A phenylalanine on the first helix is the landmark of this site on the target, a ribonuclease R winged-helix domain-containing protein. Leucines lie beside it, with charged side chains nearby.

Target sequence: MGFKELLKEDQRLVILRSLHDMTGYEANESILDSCLDTYGHNISRDAVRTHLAWLEEQGFIEIRSVLDCQVAKLTGRGEDVATGQAVVPGVKRPRA

Starting nanobody: QVQLQESGGGLVQAGGSLRLSCAASGNILPGAPLGWYRQAPGKEREFVAAIFFEDDTYYADSVKGRFTISRDNAKNTVYLQMNSLKPEDTAVYYCASDGDRYWGQGTQVTVSS

Modelled complex:
């Protein structure tokens, strides 16, 4: 496992934790991109969308589209991962 | 642009210690993820350790318990404390940002038996 893969796992955790901190546990992809920038992850919108697709496939978020903009909402399983109550491959483990 | 400069390499006997430094400058936030790779002669570059926001750390299995990554955000510098060094730790050590997109020049670590 290399640094690049650890970065991807951390980016996914940032997305889940950011959603957990939002009113209603949801945010659009532009807001999530900005959240990632704050944590030192300057990635493309396409990379954000790739993470959202992966997270939805795992059941950690639900995605809806509003005028070509994706909105992600945290699921109960996604909340468990965001808080560290569940540890899964592909998402970095949050600190205690 | 991100600039990374490694230092602290050298020759050390097996069982010894070294501390490597990586000074980061340019378009990089204090606390941004930084990592260490190494490349031994004739081998592929391998991951060693990384430090993430809030000093969250991760290590390759081959170095766990012997190496410690840390940082000084005031100096925008990341350190790799290498203890109980073995000949198989001999390599050029590279600091990296953005996964493997930005690299420093490398610093040679040689561990003699």
């Amino acid at each position: 496992m290399g640094f690049k893969e650890l970065l991807k796992e951390d980016q996914r955790l940032v997305i889940l934790r950011s959603l957990h901190d939002m009113t209603g546990y949801e945010a659009n992809e532009s807001i999530l991109d900005s959240c990632l920038d704050t944590y030192g992850h300057n990635i493309s919108r396409d990379a954000v969308r790739t993470h959202l697709a992966w997270l939805e496939e795992q059941g950690f978020i639900e995605i809806r589209s509003v005028l070509d903009c994706q909105v992600a909402k945290l699921t109960g399983r996604g909340e468990d991962v965001a808080t560290g109550q569940a540890v899964v491959p592909g998402v970095k483990r949050p600190r205690a | 642009q991100v600039q990374l400069q490694e230092s602290g390499g050298g020759l050390v006997q097996a069982g010894g210690s070294l501390r490597l430094s990586c000074a980061a400058s340019g378009n990089i936030l204090p606390g941004a993820p930084l990592g260490w790779y190494r490349q031994a002669p004739g081998k592929e570059r391998e991951f060693v350790a990384a430090i993430f926001f809030e000093d969250d750390t991760y290590y390759a299995d081959s170095v766990k318990g012997r190496f410690t990554i840390s940082r000084d955000n005031a100096k925008n510098t990341v350190y790799l404390q290498m203890n109980s060094l073995k000949p198989e730790d001999t390599a050029v050590y590279y600091c990296a940002s953005d996964g493997d997109r930005y690299w420093g020049q490398g610093t040679q670590v040689t561990v003699s038996s």

Numbering is sequential along each chain, rather than by an antibody scheme. All structures and binding changes here are computed predictions, not observations.

At the start, binder Pro33, Tyr37, Phe47, Ala50 and Phe52 surround that landmark, target Phe3. Each design is compared with the parent sequence, the best so far.

## Design 1

Q: What does G35D/F52I/Y58F do, across CDR1 and CDR2?

A: Predicted affinity is about the same, so the parent sequence stays. Asp35 only grazes the target. Ile52 retains target Leu6 and Leu7 but gives up Phe3 and Asp10, while Phe58 adds target Phe3. The pose shifts, and gains may offset losses.

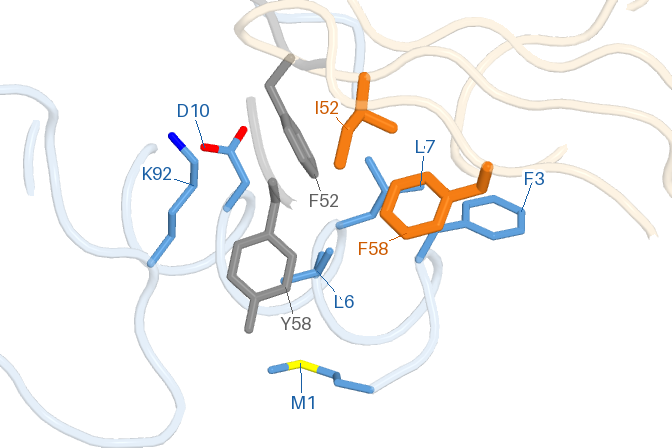
F52I/Y58F near target Phe3, Leu6, Leu7 and Asp10, with old side chains gray, new ones orange and target residues blue. Here and below, any dashes link polar atoms that lie close in one sampled model; the description keeps to bonds found in a majority of the models.

## Design 2

Q: Does L34M in CDR1 matter?

A: Computed binding holds level, and Leu34 stays. Both hydrophobic side chains only brush target Phe3, leaving little to gain or lose.

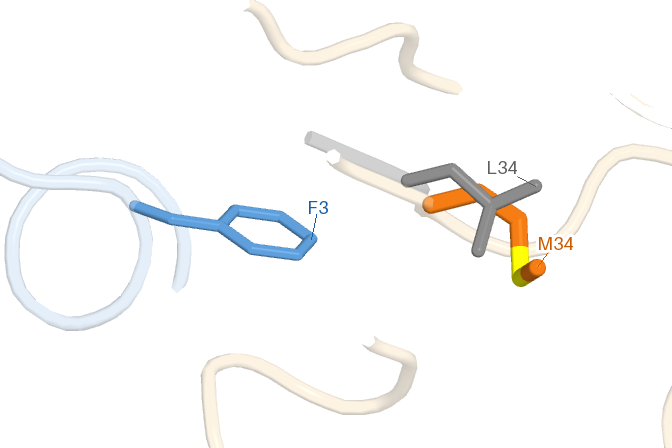
L34M beside target Phe3.

## Design 3

Q: What about D100M in CDR3?

A: Predicted affinity falls, and the substitution is dropped. Binder Asp100 forms a salt bridge with target Lys4, which uncharged methionine cannot do. That may explain the fall, though no reliable pose emerges.

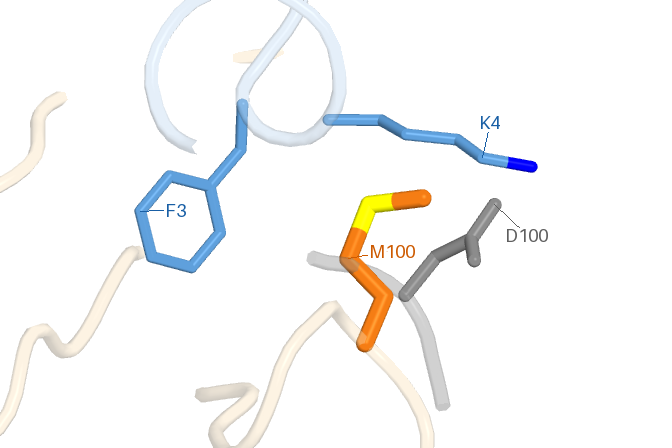
D100M near target Phe3 and Lys4.

## Design 4

Q: How does F52D in CDR2 fare?

A: It is far inferior by the score and is discarded. Binder Phe52 lies against target Phe3, Leu6, Leu7 and Asp10. The variant cannot be placed confidently, but a carboxylate probably suits neither the hydrophobic residues nor the neighboring acid.

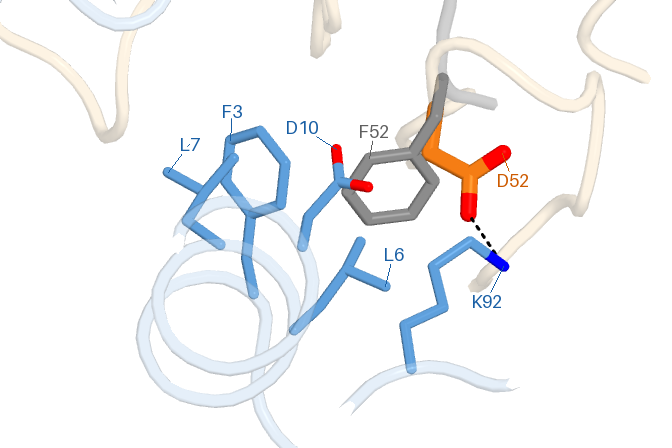
F52D among target Phe3, Leu6, Leu7 and Asp10.

## Design 5

Q: What follows from D100E in CDR3?

A: Predicted affinity barely moves, so Asp100 remains. Glutamate rests against target Lys4 without the salt bridge. Set beside methionine, this suggests that negative charge matters more than exact geometry.

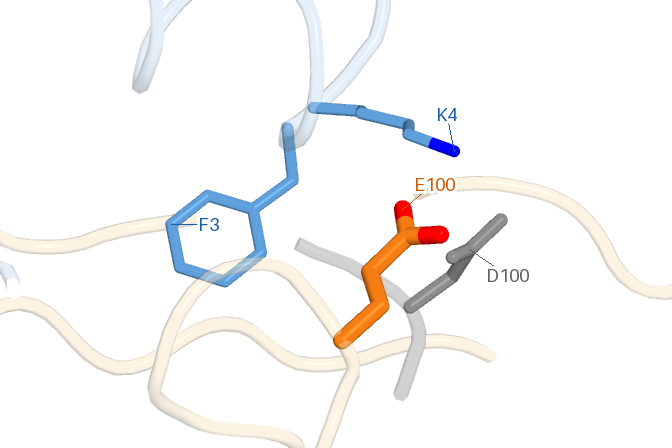
D100E near target Phe3 and Lys4.

## Design 6

Q: What happens with G35D/E54D/D56W, in CDR1 and CDR2?

A: Computed binding goes down sharply, and the set is rejected. In the parent sequence, Gly35 skims target Phe3, Glu54 hydrogen-bonds through its backbone to target Arg95, and Asp56 pairs with target Lys92. Bulky tryptophan may fit that loop poorly, but with an uncertain pose and simultaneous substitutions, blame cannot be assigned.

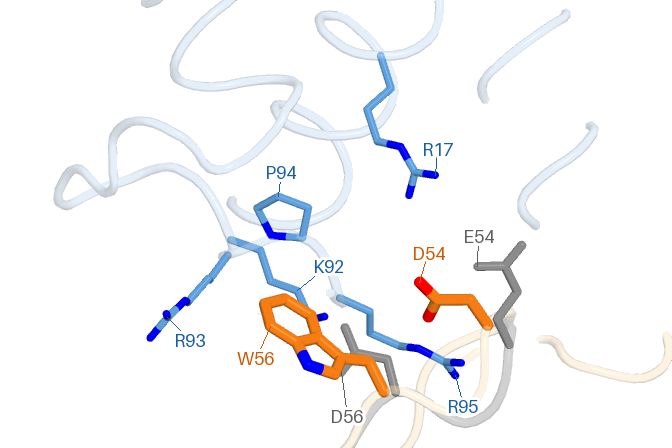
E54D/D56W laid onto the earlier pose, near target Arg17, Lys92, Arg93 and Arg95.

## Design 7

Q: Where does G31R/F52L/Y58D lead, in the same loops?

A: Predicted affinity rises, and this becomes the parent sequence. Arg31 brushes target Tyr39, where glycine had no steady contact. Leu52 trades the hydrophobic patch for target Lys92 while retaining Asp10, and Asp58 stays against target Leu6. Binder Phe53 gains a backbone hydrogen bond to target Asp10 and contact with Leu13. CDR2 may sit better, but no single substitution can claim the credit.

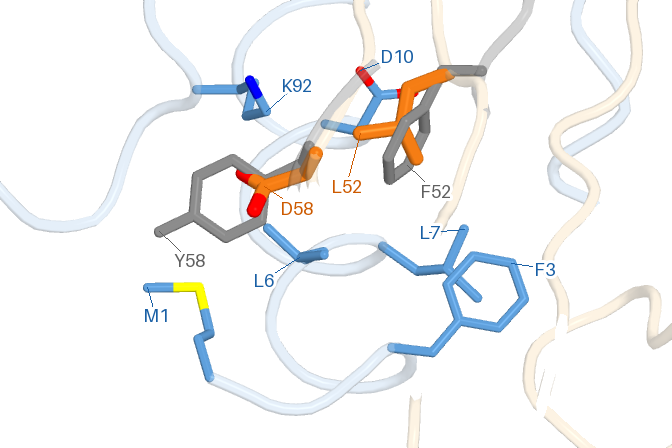
F52L/Y58D near target Leu6, Asp10 and Lys92.

## Design 8

Q: What is the effect of D56N in CDR2?

A: Predicted affinity is much higher, and Asn56 is carried forward. The salt bridge to target Lys92 gives way to a hydrogen bond with the backbone of target Arg93. An amide can donate such a bond, unlike a carboxylate. Binder Asp58 pairs with Lys92 in this design, perhaps making the old charge dispensable.

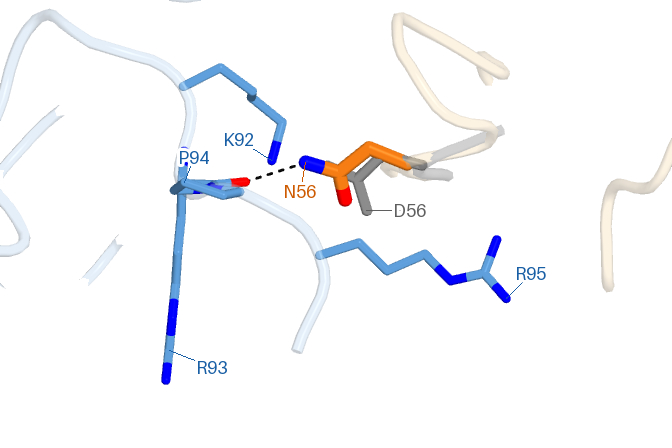
D56N beside target Lys92, Arg93 and Arg95.

## Design 9

Q: How does L52F/D55N/D58Y in CDR2 compare?

A: It is far inferior by the score, so the parent sequence stands. Phe52 returns to target Phe3, Leu6 and Leu7, and Asn55, like aspartate, grazes target Arg95. Tyr58 touches target Lys92 but cannot keep the salt bridge, and binder Phe53 loses its hold on target Asp10, Leu13 and Val14. Lost charge, a displaced Phe53 or both could be responsible.

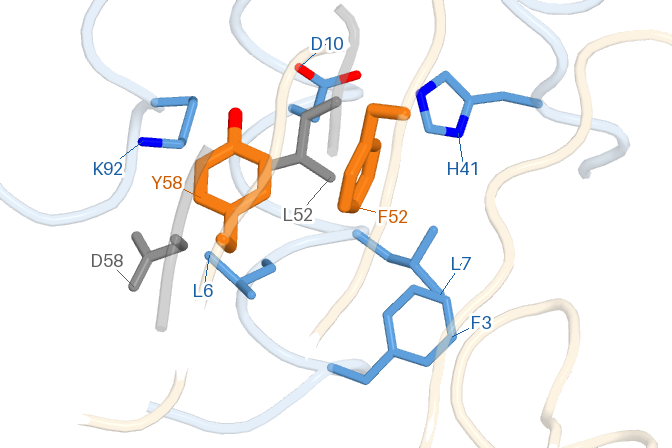
L52F/D58Y near target Phe3, Leu6, Asp10 and Lys92.

## Design 10

Q: What does G99R bring to CDR3?

A: Computed binding is essentially unchanged, and Gly99 stays. Glycine skims target Phe3 and Leu7, while arginine skims Leu7 and Ile43, finding no charged partner.

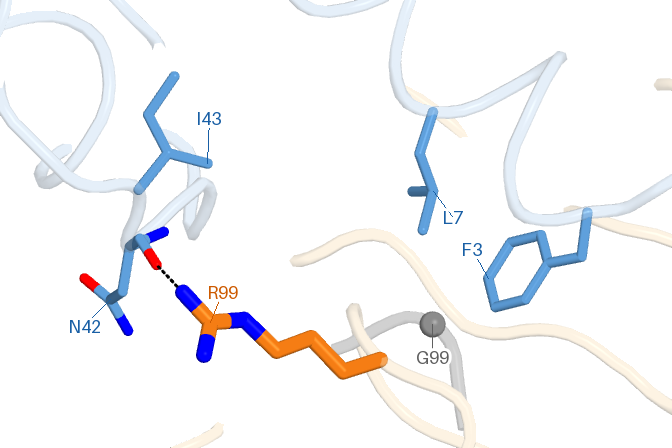
G99R near target Phe3, Leu7 and Ile43.

## Design 11

Q: And R31I in CDR1?

A: The score is comparable, so Arg31 remains. Both side chains lie against target Tyr39, suggesting that this contact needs nonpolar surface more than charge.

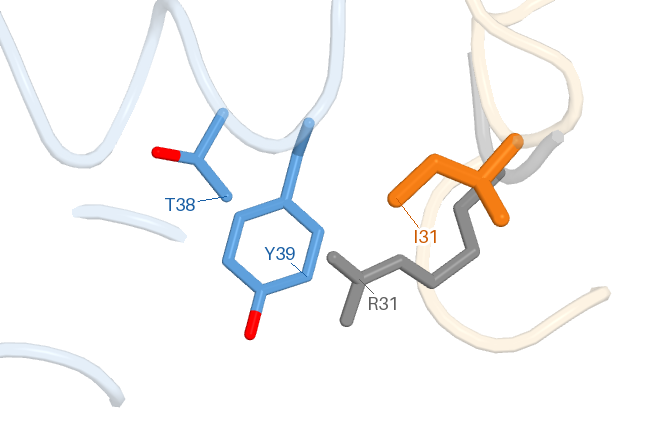
R31I beside target Thr38 and Tyr39.

## Design 12

Q: What comes of G99S in CDR3?

A: Predicted affinity holds steady, and serine is not kept. It meets target Lys4, which glycine does not. Elsewhere, target Arg95 gains contact with binder Asn56 but loses its hydrogen bond to binder Glu54, possibly an even trade.

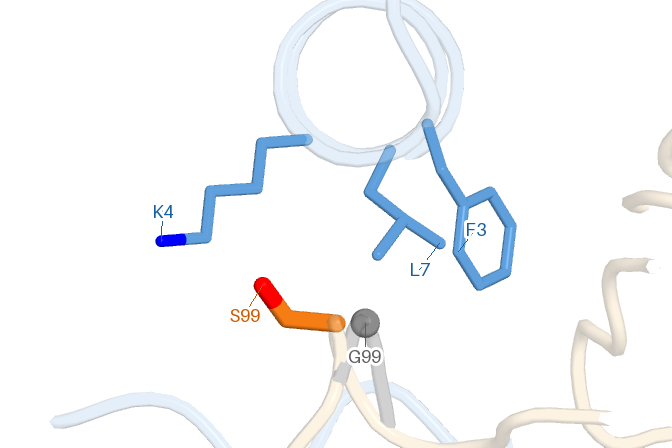
G99S near target Phe3, Lys4 and Leu7.

## Design 13

Q: How does L29S in CDR1 turn out?

A: Computed binding goes up, giving a new parent sequence. Leucine presses on target Thr38, whereas the smaller, polar serine only brushes Thr38 and Gly40. Binder Asn56 and Asp58 gain packing on target Arg95 and Lys92, respectively. Less bulk may let the binder settle, though the local contacts do not explain the gain.

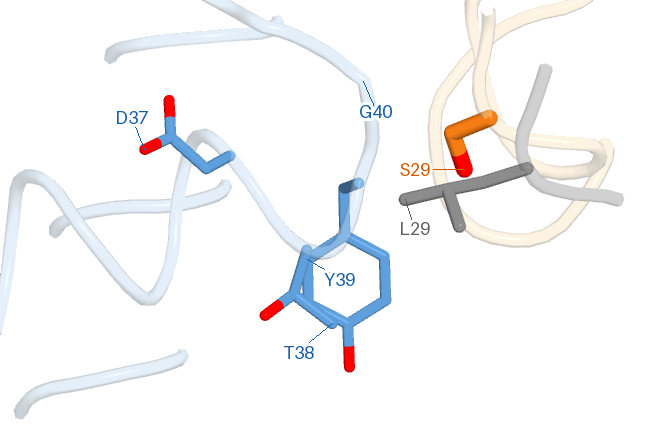
L29S near target Thr38, Tyr39 and Gly40.

## Design 14

Q: What does D55T do in CDR2?

A: Predicted affinity falls steeply, so Asp55 stays. Threonine hydrogen-bonds to target Arg95, which aspartate only grazes. Yet binder Arg31 loses its packing on target Tyr39, and binder Pro33 leaves target Gly40 and His41. The acid may help through longer-range attraction or loop shape, consistent with design 9, which also removes it.

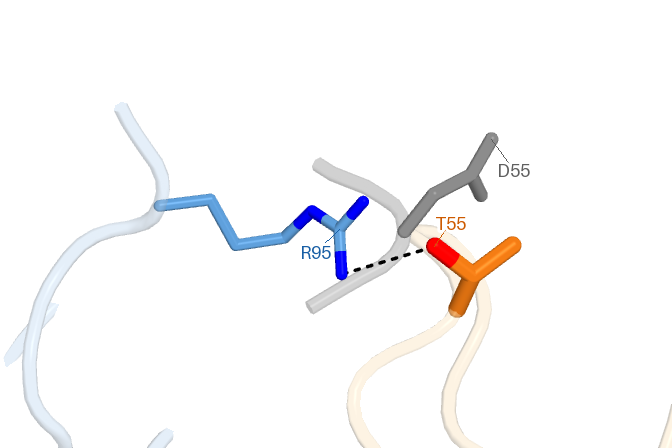
D55T beside target Arg95.

## Design 15

Q: What about A32P/L34I/F53V, across CDR1 and CDR2?

A: Predicted affinity is much lower, and none is retained. Pro32 and Ile34 remain as peripheral as their predecessors. Val53 keeps the backbone bond to target Asp10 and touches Val14 and Tyr39, but misses Leu13 and Arg17. Binder Arg31 and Pro33 also lose target Tyr39 and Phe3, respectively. The missing ring is a plausible cause, though proline could also distort CDR1.

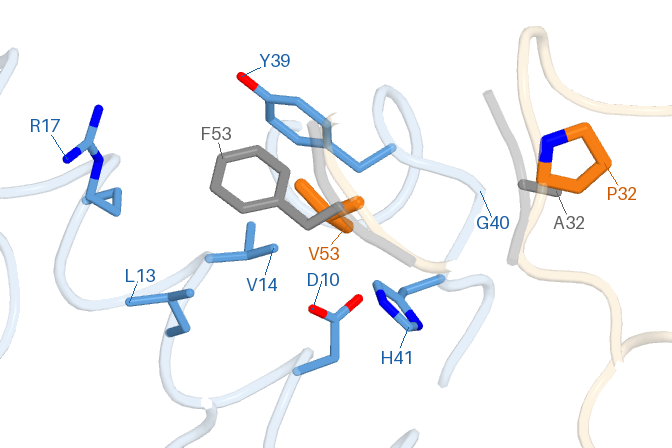
F53V/A32P near target Leu13, Val14, Arg17 and Tyr39.

## Design 16

Q: Does D98N in CDR3 make a difference?

A: Computed binding stays much the same, and Asp98 remains. Acid and amide alike just skim target Leu7, so the charge appears unimportant here.

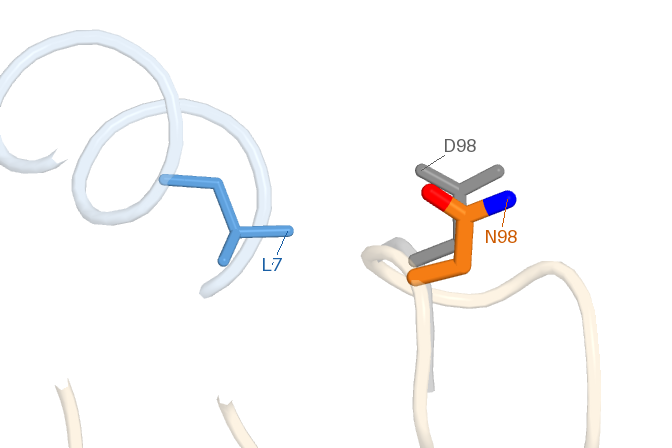
D98N beside target Leu7.

## Design 17

Q: How does G99V in CDR3 fare?

A: The score shows no clear change, and glycine stays. Valine turns glancing contacts with target Phe3 and Lys4 into real packing. As with arginine and serine, a side chain here seems tolerated but unrewarded.

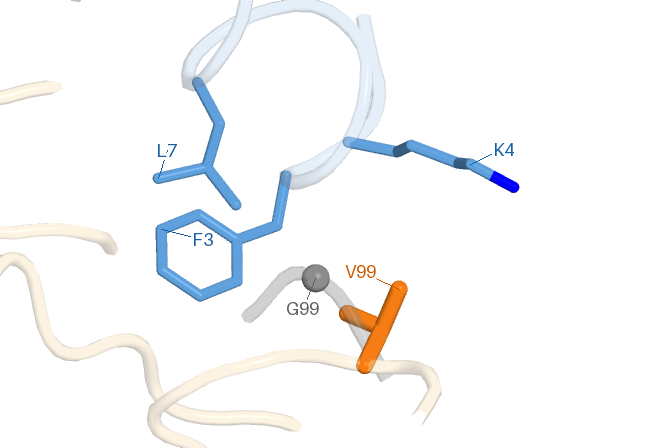
G99V near target Phe3, Lys4 and Leu7.

## What the target wants

The best overall is design 13, carrying L29S/G31R/F52L/D56N/Y58D. Its predicted affinity is much higher than that of the starting nanobody, and its interface is modelled with confidence.

Final sequence: QVQLQESGGGLVQAGGSLRLSCAASGNISPRAPLGWYRQAPGKEREFVAAILFEDNTDYADSVKGRFTISRDNAKNTVYLQMNSLKPEDTAVYYCASDGDRYWGQGTQVTVSS

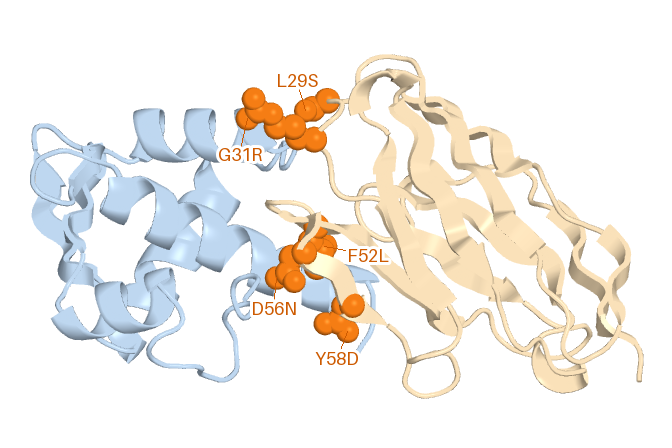
The final complex, with the target pale blue, the binder pale orange and side chains that differ from the start as orange spheres.

The predictions favor a hydrophobic cradle for target Phe3, supplied by binder Pro33, Tyr37, Phe47 and Ala50, although these positions are never varied. In CDR2 they favor leucine at 52, within its combination, and a large ring at 53 reaching target Leu13, Val14, Arg17 and Tyr39.

Around that core, the favored binder offers acids to the target's basic residues: Glu54 to Arg17, Asp58 to Lys92, Asp100 to Lys4, and Asp55 near Arg95. Position 56 does better in the model with a neutral amide that bonds to the backbone of target Arg93, and position 29 with serine than with leucine. Binder positions 31, 34, 98 and 99 tolerate the single substitutions tried.

The predictions argue against an acid at 52, against removing the acid at 55 or 100 and, less certainly, against shrinking 53 or placing tryptophan at 56. A new contact alone does not ensure higher predicted affinity, because the rest of the interface can move in response.